Side-chain swaps in a nanobody against E. coli YjbJ

The starting design is a 126-residue nanobody that rests all three CDR loops on a largely helical surface of UPF0337 protein YjbJ from Escherichia coli O157:H7. Every structure and binding outcome here is computed rather than measured.

Target: MNKDEAGGNWKQFKGKVKEQWGKLTDDDMTIIEGKRDQLVGKIQERYGYQKDQAEKEVVDWETRNEYRW

Starting design: QVQLVESGGGLVQPGGSLRLSCAASGFTSKSSSPAYMGWFRQAPGQGLEAVAAINYLGYITYYADSVKGRFTISRDNSKNTLYLQMNSLRAEDTAVYYCAAARRVALLEAEDYDYWGQGTLVTVSS

Structure prediction before any mutation:
């Protein structure tokens, strides 16, 4: 499954991402642009998480929202 | 409408145990389920104190230092219910306990919680 083609509609879900992680900026959302590894990296940066913690948060969000990357 | 209803409070002797429940309703889909849920408490004449928080999948938990090792937070998404197992209770645990839910990462920050229950009283006294 191609992440860029098989992921859900990022435009429809990016609002939920900002709701979930209030520290992400509009510029961060532009950099993420629907890419899972970029979201993980920005969560690490803004929240001071190690990669393991950021991964767990992203898994939690994608599971709850049934989002496919 | 979203509702949170706590139960399981009561009078217990020091060293005893109680299990609090919080029934959540009004969440109509998995994606509308709370991202975080938490327990907060307020003793008479005191401000609101965070007790514990848990993420949707239950893999991430947070506890106030005053309750670590004695309290366990859990949630059952199939029943839309949050739990707090309280062991080794002390008089200082006496408070009204509130269930709270958030649509975001909320941890132990009360201002990040969107929905609140009415509270259930826990009294720890001989």
């Amino acid at each position: 499954m191609n992440k860029d083609e098989a992921g859900g509609n990022w435009k429809q879900f990016k609002g939920k991402v900002k709701e979930q992680w209030g520290k992400l900026t509009d510029d961060d959302m532009t950099i993420i642009e629907g890419k899972r590894d970029q979201l993980v990296g920005k969560i690490q940066e803004r929240y001071g998480y190690q990669k393991d913690q950021a991964e767990k948060e992203v898994v939690d969000w994608e599971t709850r929202n049934e989002y496919r990357w | 409408q979203v509702q949170l209803v706590e139960s399981g409070g009561g009078l217990v002797q020091p060293g005893g145990s109680l299990r609090l429940s919080c029934a959540a309703s009004g969440f109509t889909s998995k994606s509308s389920s709370p991202a975080y849920m938490g327990w907060f408490r307020q003793a008479p004449g005191q401000g609101l104190e965070a007790v514990a928080a848990i993420n949707y999948l239950g893999y991430i938990t947070y506890y106030a230092d005053s309750v670590k090792g004695r309290f366990t937070i859990s949630r059952d998404n199939s029943k839309n219910t949050l739990y707090l197992q309280m062991n080794s209770l002390r008089a200082e645990d006496t408070a009204v306990y509130y269930c709270a839910a958030a649509r975001r990462v909320a941890l132990l920050e009360a201002e990040d919680y969107d929905y609140w229950g009415q509270g259930t009283l826990v009294t720890v006294s001989s």

Residues are numbered sequentially along each chain, without an antibody scheme. The binder's CDR1 meets target R64, N65 and E66, while its Y36 hydrogen-bonds to target E57. CDR2 follows the target helix from Q53 to R64, with binder N55, Y56 and L57 gathered around target D60. CDR3 reaches target E19, Q20 and W21. Each mutant is made from and compared with the working design, meaning the best so far, and every swap is in the binder.

1. Is predicted binding tighter or looser after S33D? Looser. Either residue hydrogen-bonds to target R64 through its backbone, and the new carboxylate adds no salt bridge. Binder A35 gains contact with R64, but binder K30 loses it, and binder S31 gives up its backbone-to-backbone bond with R64 and its contact with target N65. This disturbance of CDR1 may explain the drop. The starting design stays.

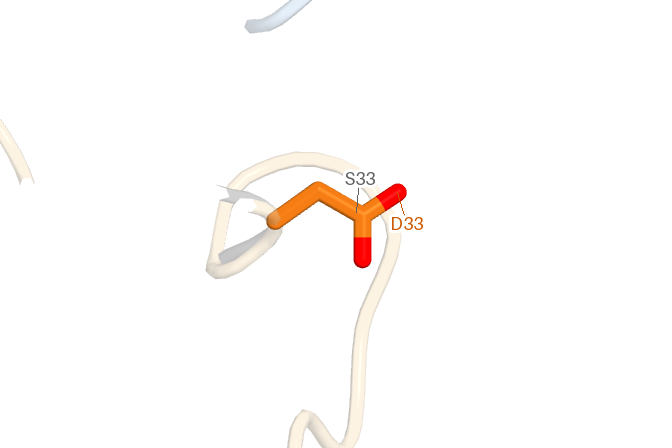
Close-up of S33D, with the old side chain gray and the new one orange; target residues, otherwise blue, are too distant to be drawn. Here and below, any dashes link polar atoms that lie close in one sampled model; the text counts only contacts that most of the models share.

2. Up, down or flat: where do S33Y and L57W together take predicted binding? Far down. Beforehand, binder S33 bonds to target R64, and binder L57 lies against target V59, D60 and T63. The mutant cannot be placed reliably, so there are no new contacts to compare. The larger rings may crowd the interface, but neither swap can be blamed alone, and both are dropped.

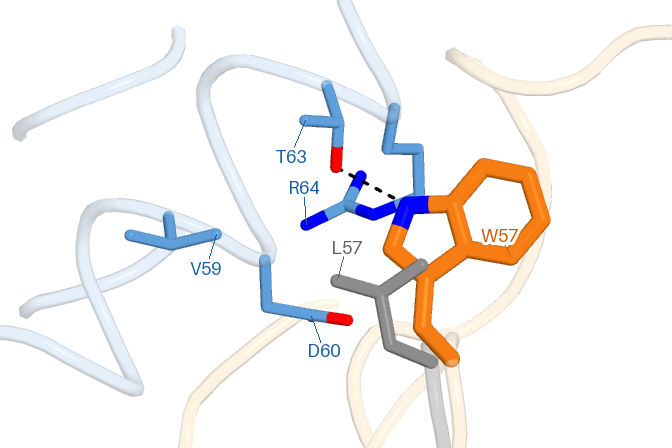
Close-up of L57W with target V59, D60, T63 and R64.

3. If the working design acquires N55S, which way is binding expected to move? Downward. Asparagine both hydrogen-bonds to target D60 and fits against it, whereas the shorter serine keeps only the bond. Binder S31 gains a hydrogen bond to target K16 and binder I60 meets target Q53, but these apparently do not repay the lost fit. N55 stays.

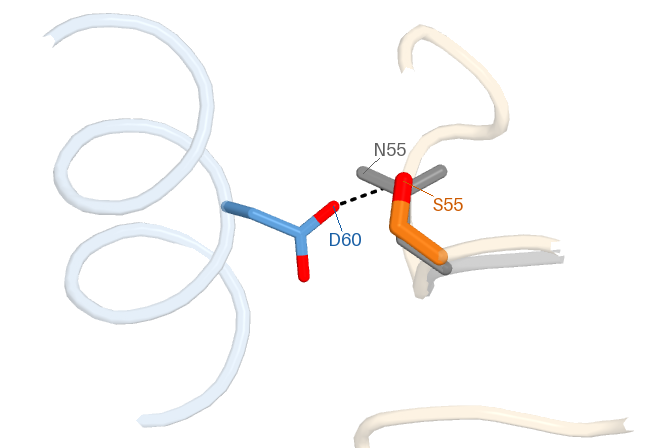
Close-up of N55S with target D60.

4. How do A35K and I60L together alter the modelled interaction? They greatly diminish it. Binder A35 only grazes target Q20, D60 and R64, while binder I60 rests on target K56 and E57. No dependable arrangement emerges for the mutant. Lysine may be too long for its site, or leucine's different branching may fit the helix poorly; the pair cannot separate these possibilities. Neither is kept.

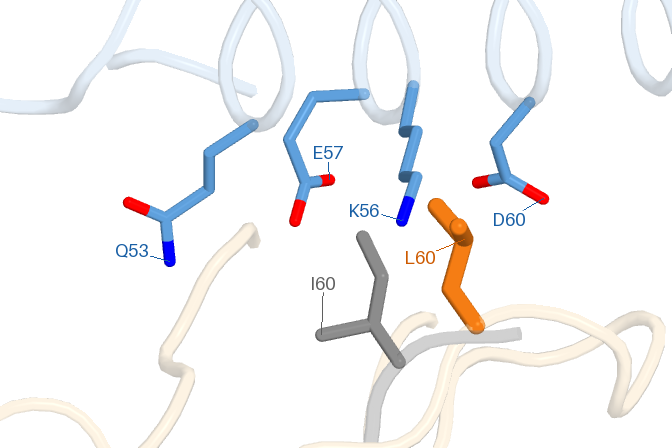
Close-up of I60L with target Q53, K56, E57 and D60.

5. Do L107Y and E111D do anything to predicted binding? Yes, they strengthen it. Binder L107 merely brushes target Y49, whereas tyrosine lies against it and hydrogen-bonds to both Y49 and target E57. Binder V105 also gains contact with target Y47, although binder K30 leaves target R64. Position 111 has no lasting contact in either form. A ring tipped with a hydroxyl plausibly suits this aromatic and acidic patch, but the two swaps are not tested apart. Both enter the working design.

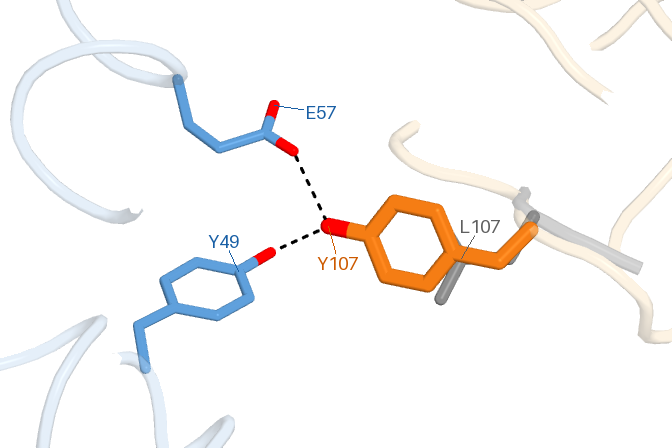
Close-up of L107Y with target Y49 and E57.

6. Does Y62Q make computed binding tighter or looser? Much looser. Binder Y62 hydrogen-bonds to target Q53, while glutamine finds no stable partner. Contacts also lapse between binder S31 and target N65, binder Y36 and target E57 (their packing), and binder R103 and target E19. Glutamine can form hydrogen bonds too, so the reach and rigidity of tyrosine probably matter. Y62 stays.

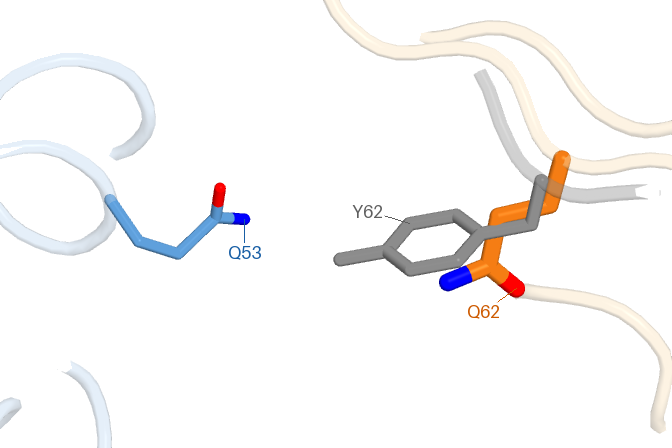
Close-up of Y62Q with target Q53.

7. Is predicted binding up, down or flat with R103N? Slightly up. Arginine lies against target E19, whereas asparagine hydrogen-bonds to target R64. A neutral amide may be a more comfortable neighbour for R64 than another positive charge. Binder S31 and Y36 lose their packing against target N65 and E57, respectively, which may limit the gain. R103N is carried forward.

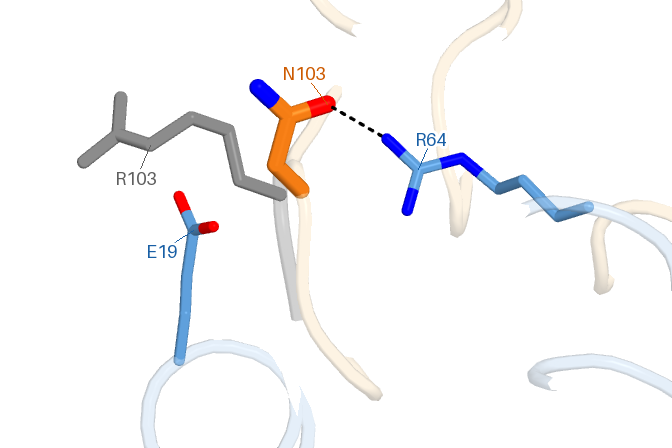
Close-up of R103N with target E19 and R64.

8. Suppose the working design takes on Y62L and N103L: where would modelled binding move? Sharply downward. Leucine at 62 cannot supply tyrosine's hydrogen bond to target Q53 and makes no persistent contact. Leucine at 103 still bonds to target R64, through its backbone. Binder S31 gains contacts with target R64 and N65, but binder I60 parts from target K56 and binder V105 from target Y47. The result echoes Y62Q, though N103L may share the blame. Both swaps are discarded.

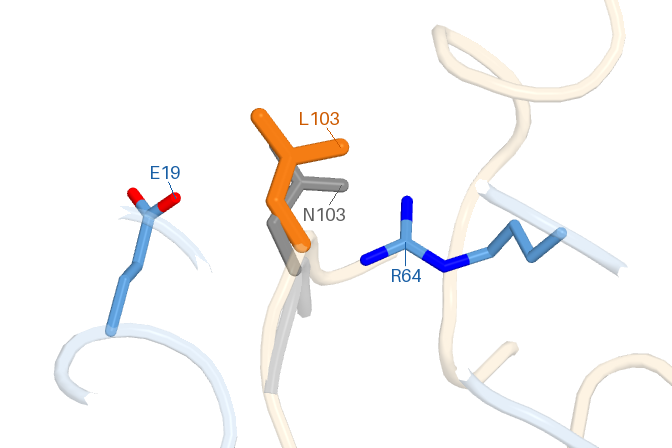
Close-up of N103L with target E19 and R64.

9. What does L57Y do to the predicted interaction? It diminishes it. The backbone bond to target D60 survives, as do contacts with D60 and T63, but the ring meets target R64 in place of V59. Binder A35 loses target R64, binder Y56 loses target T63, binder Y59 shifts from target K56 to V59, and binder Y36 picks up target Q20. The larger side chain seems to unsettle neighbours that fit well around leucine, so L57 stays.

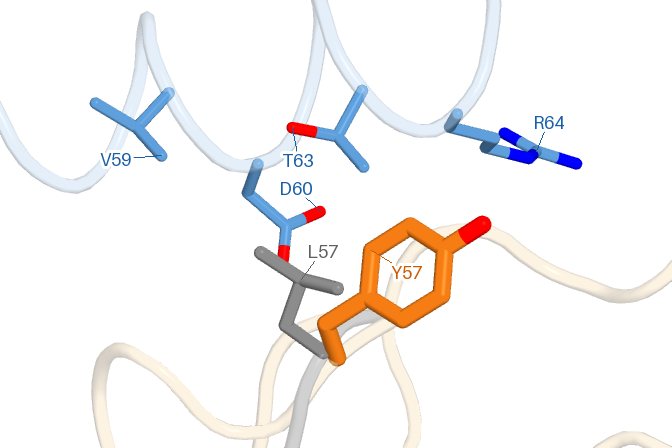
Close-up of L57Y with target V59, D60, T63 and R64.

10. Should tighter or looser binding be expected after Y56G? Far looser. Binder Y56 leans on target T63 and R64 while its backbone bonds to target D60. With glycine, the complex has no trustworthy predicted arrangement. Removing the ring takes away contact surface and may also make CDR2 too flexible. The swap is dropped.

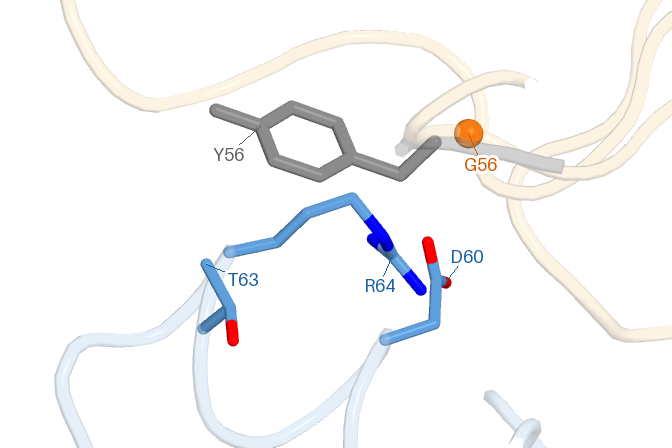
Close-up of Y56G with target D60, T63 and R64.

11. Up, down or flat: how does Y56D affect computed binding? Far down. Aspartate might in principle pair with target R64, but it also brings negative charge near target D60, and this mutant cannot be positioned with confidence either. Since glycine and aspartate both fare badly, the simplest inference is that the ring's contact with target T63 and R64 matters. Y56 stays.

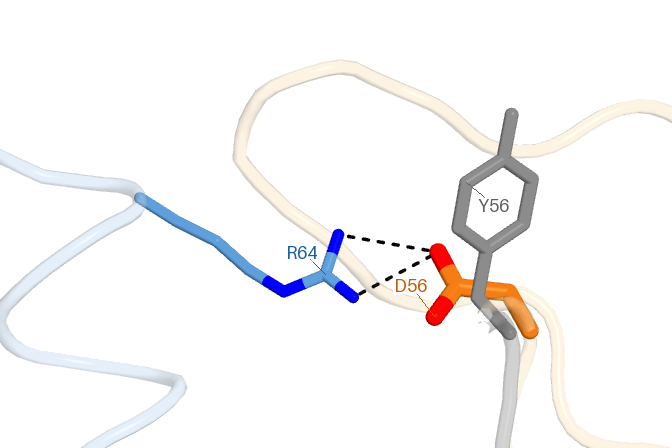
Close-up of Y56D with target R64, the old binder laid onto the new pose.

12. If the working design acquires E109D, in which direction would predicted binding move? Slightly upward. The swap shortens a CDR3 side chain while keeping its charge. Neither version touches the target consistently, so the contacts do not explain the gain. E109D joins the working design.

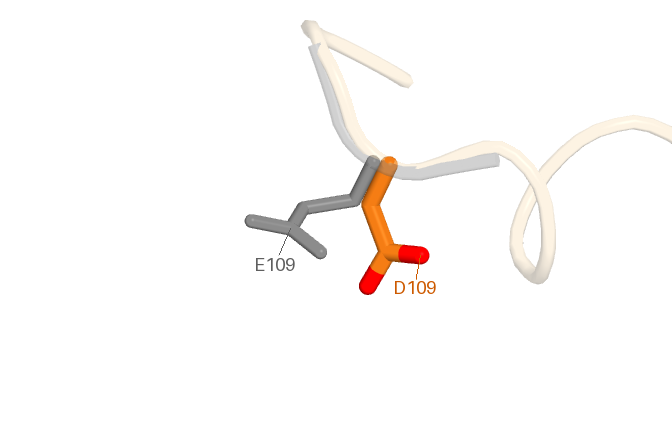
Close-up of E109D, with no target residue near enough to be drawn.

13. How does R104K alter the modelled interaction? It leaves it about the same. Both long, positive side chains rest against target Q20, which suggests that either can do this job. Elsewhere, binder K30 meets target F13 but comes near the like charge of target K16, and binder I60 loses target E57. The working design keeps R104.

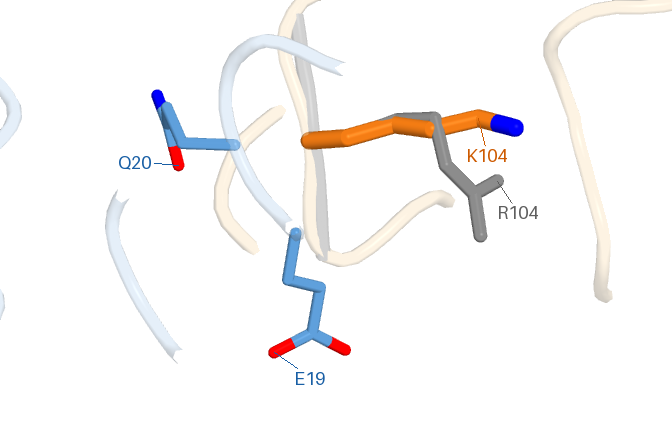
Close-up of R104K with target E19 and Q20.

14. Do Y36K and V105S change predicted binding at all? Yes, they weaken it greatly. At binder position 36, a hydrogen bond to target E57 gives way to salt bridges with E57 and D60. Serine at 105 keeps the backbone bond to target Q20 and adds a hydrogen bond to E57, but loses valine's snug fit against target Q20, W21 and Y47. Binder Y107 also loses its bond to target Y49, amid other shifts in packing. The new polar contacts apparently cannot replace what is lost, perhaps because such groups must shed water to pair up. Neither swap is tested alone, and neither is kept.

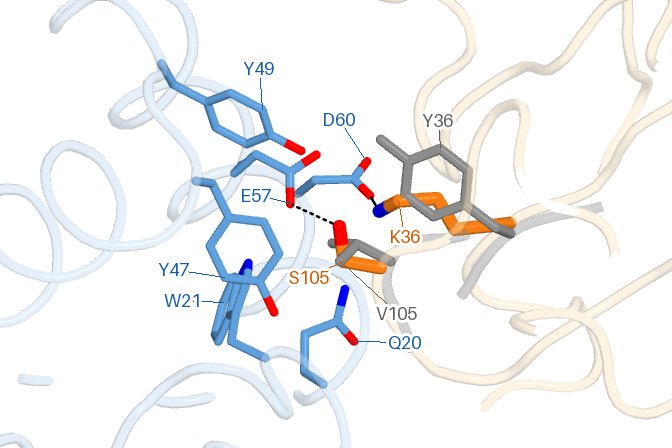
Close-up of V105S and Y36K with target Q20, W21, Y47, Y49, E57 and D60.

The best design overall carries R103N, L107Y, E109D and E111D, all in CDR3. It is predicted to bind far better than the start, with moderate confidence in the modelled interface.

Final design: QVQLVESGGGLVQPGGSLRLSCAASGFTSKSSSPAYMGWFRQAPGQGLEAVAAINYLGYITYYADSVKGRFTISRDNSKNTLYLQMNSLRAEDTAVYYCAAANRVAYLDADDYDYWGQGTLVTVSS

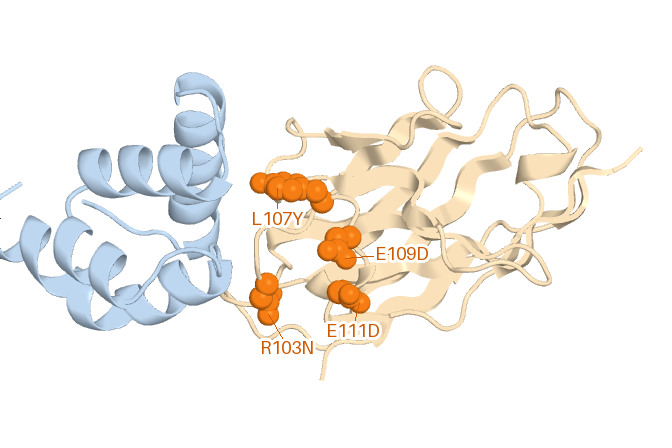
The whole final complex, with the target pale blue, the binder pale orange and the side chains that differ from the start as orange spheres.

The predictions favor a binder whose CDR2 fits closely along the target helix from Q53 to R64. That means asparagine at binder position 55 against target D60, tyrosine at 56 against target T63 and R64, leucine at 57 beside target V59, and tyrosine at 62 reaching target Q53. In CDR1, they prefer serine to aspartate at 33, where the backbone bonds to target R64. In CDR3, they slightly favor a neutral amide at 103 near that same arginine and aspartate at 109, and accept arginine or lysine at 104.

On the evidence of paired swaps only, they also favor tyrosine at binder position 107 against target Y49 and E57, tyrosine at 36 bonded to E57, nonpolar valine at 105 against target W21 and Y47, and keeping binder A35 and I60. They disfavor removing the rings at 56 and 62, shortening 55, enlarging 57, and giving up close packing for extra salt bridges or hydrogen bonds.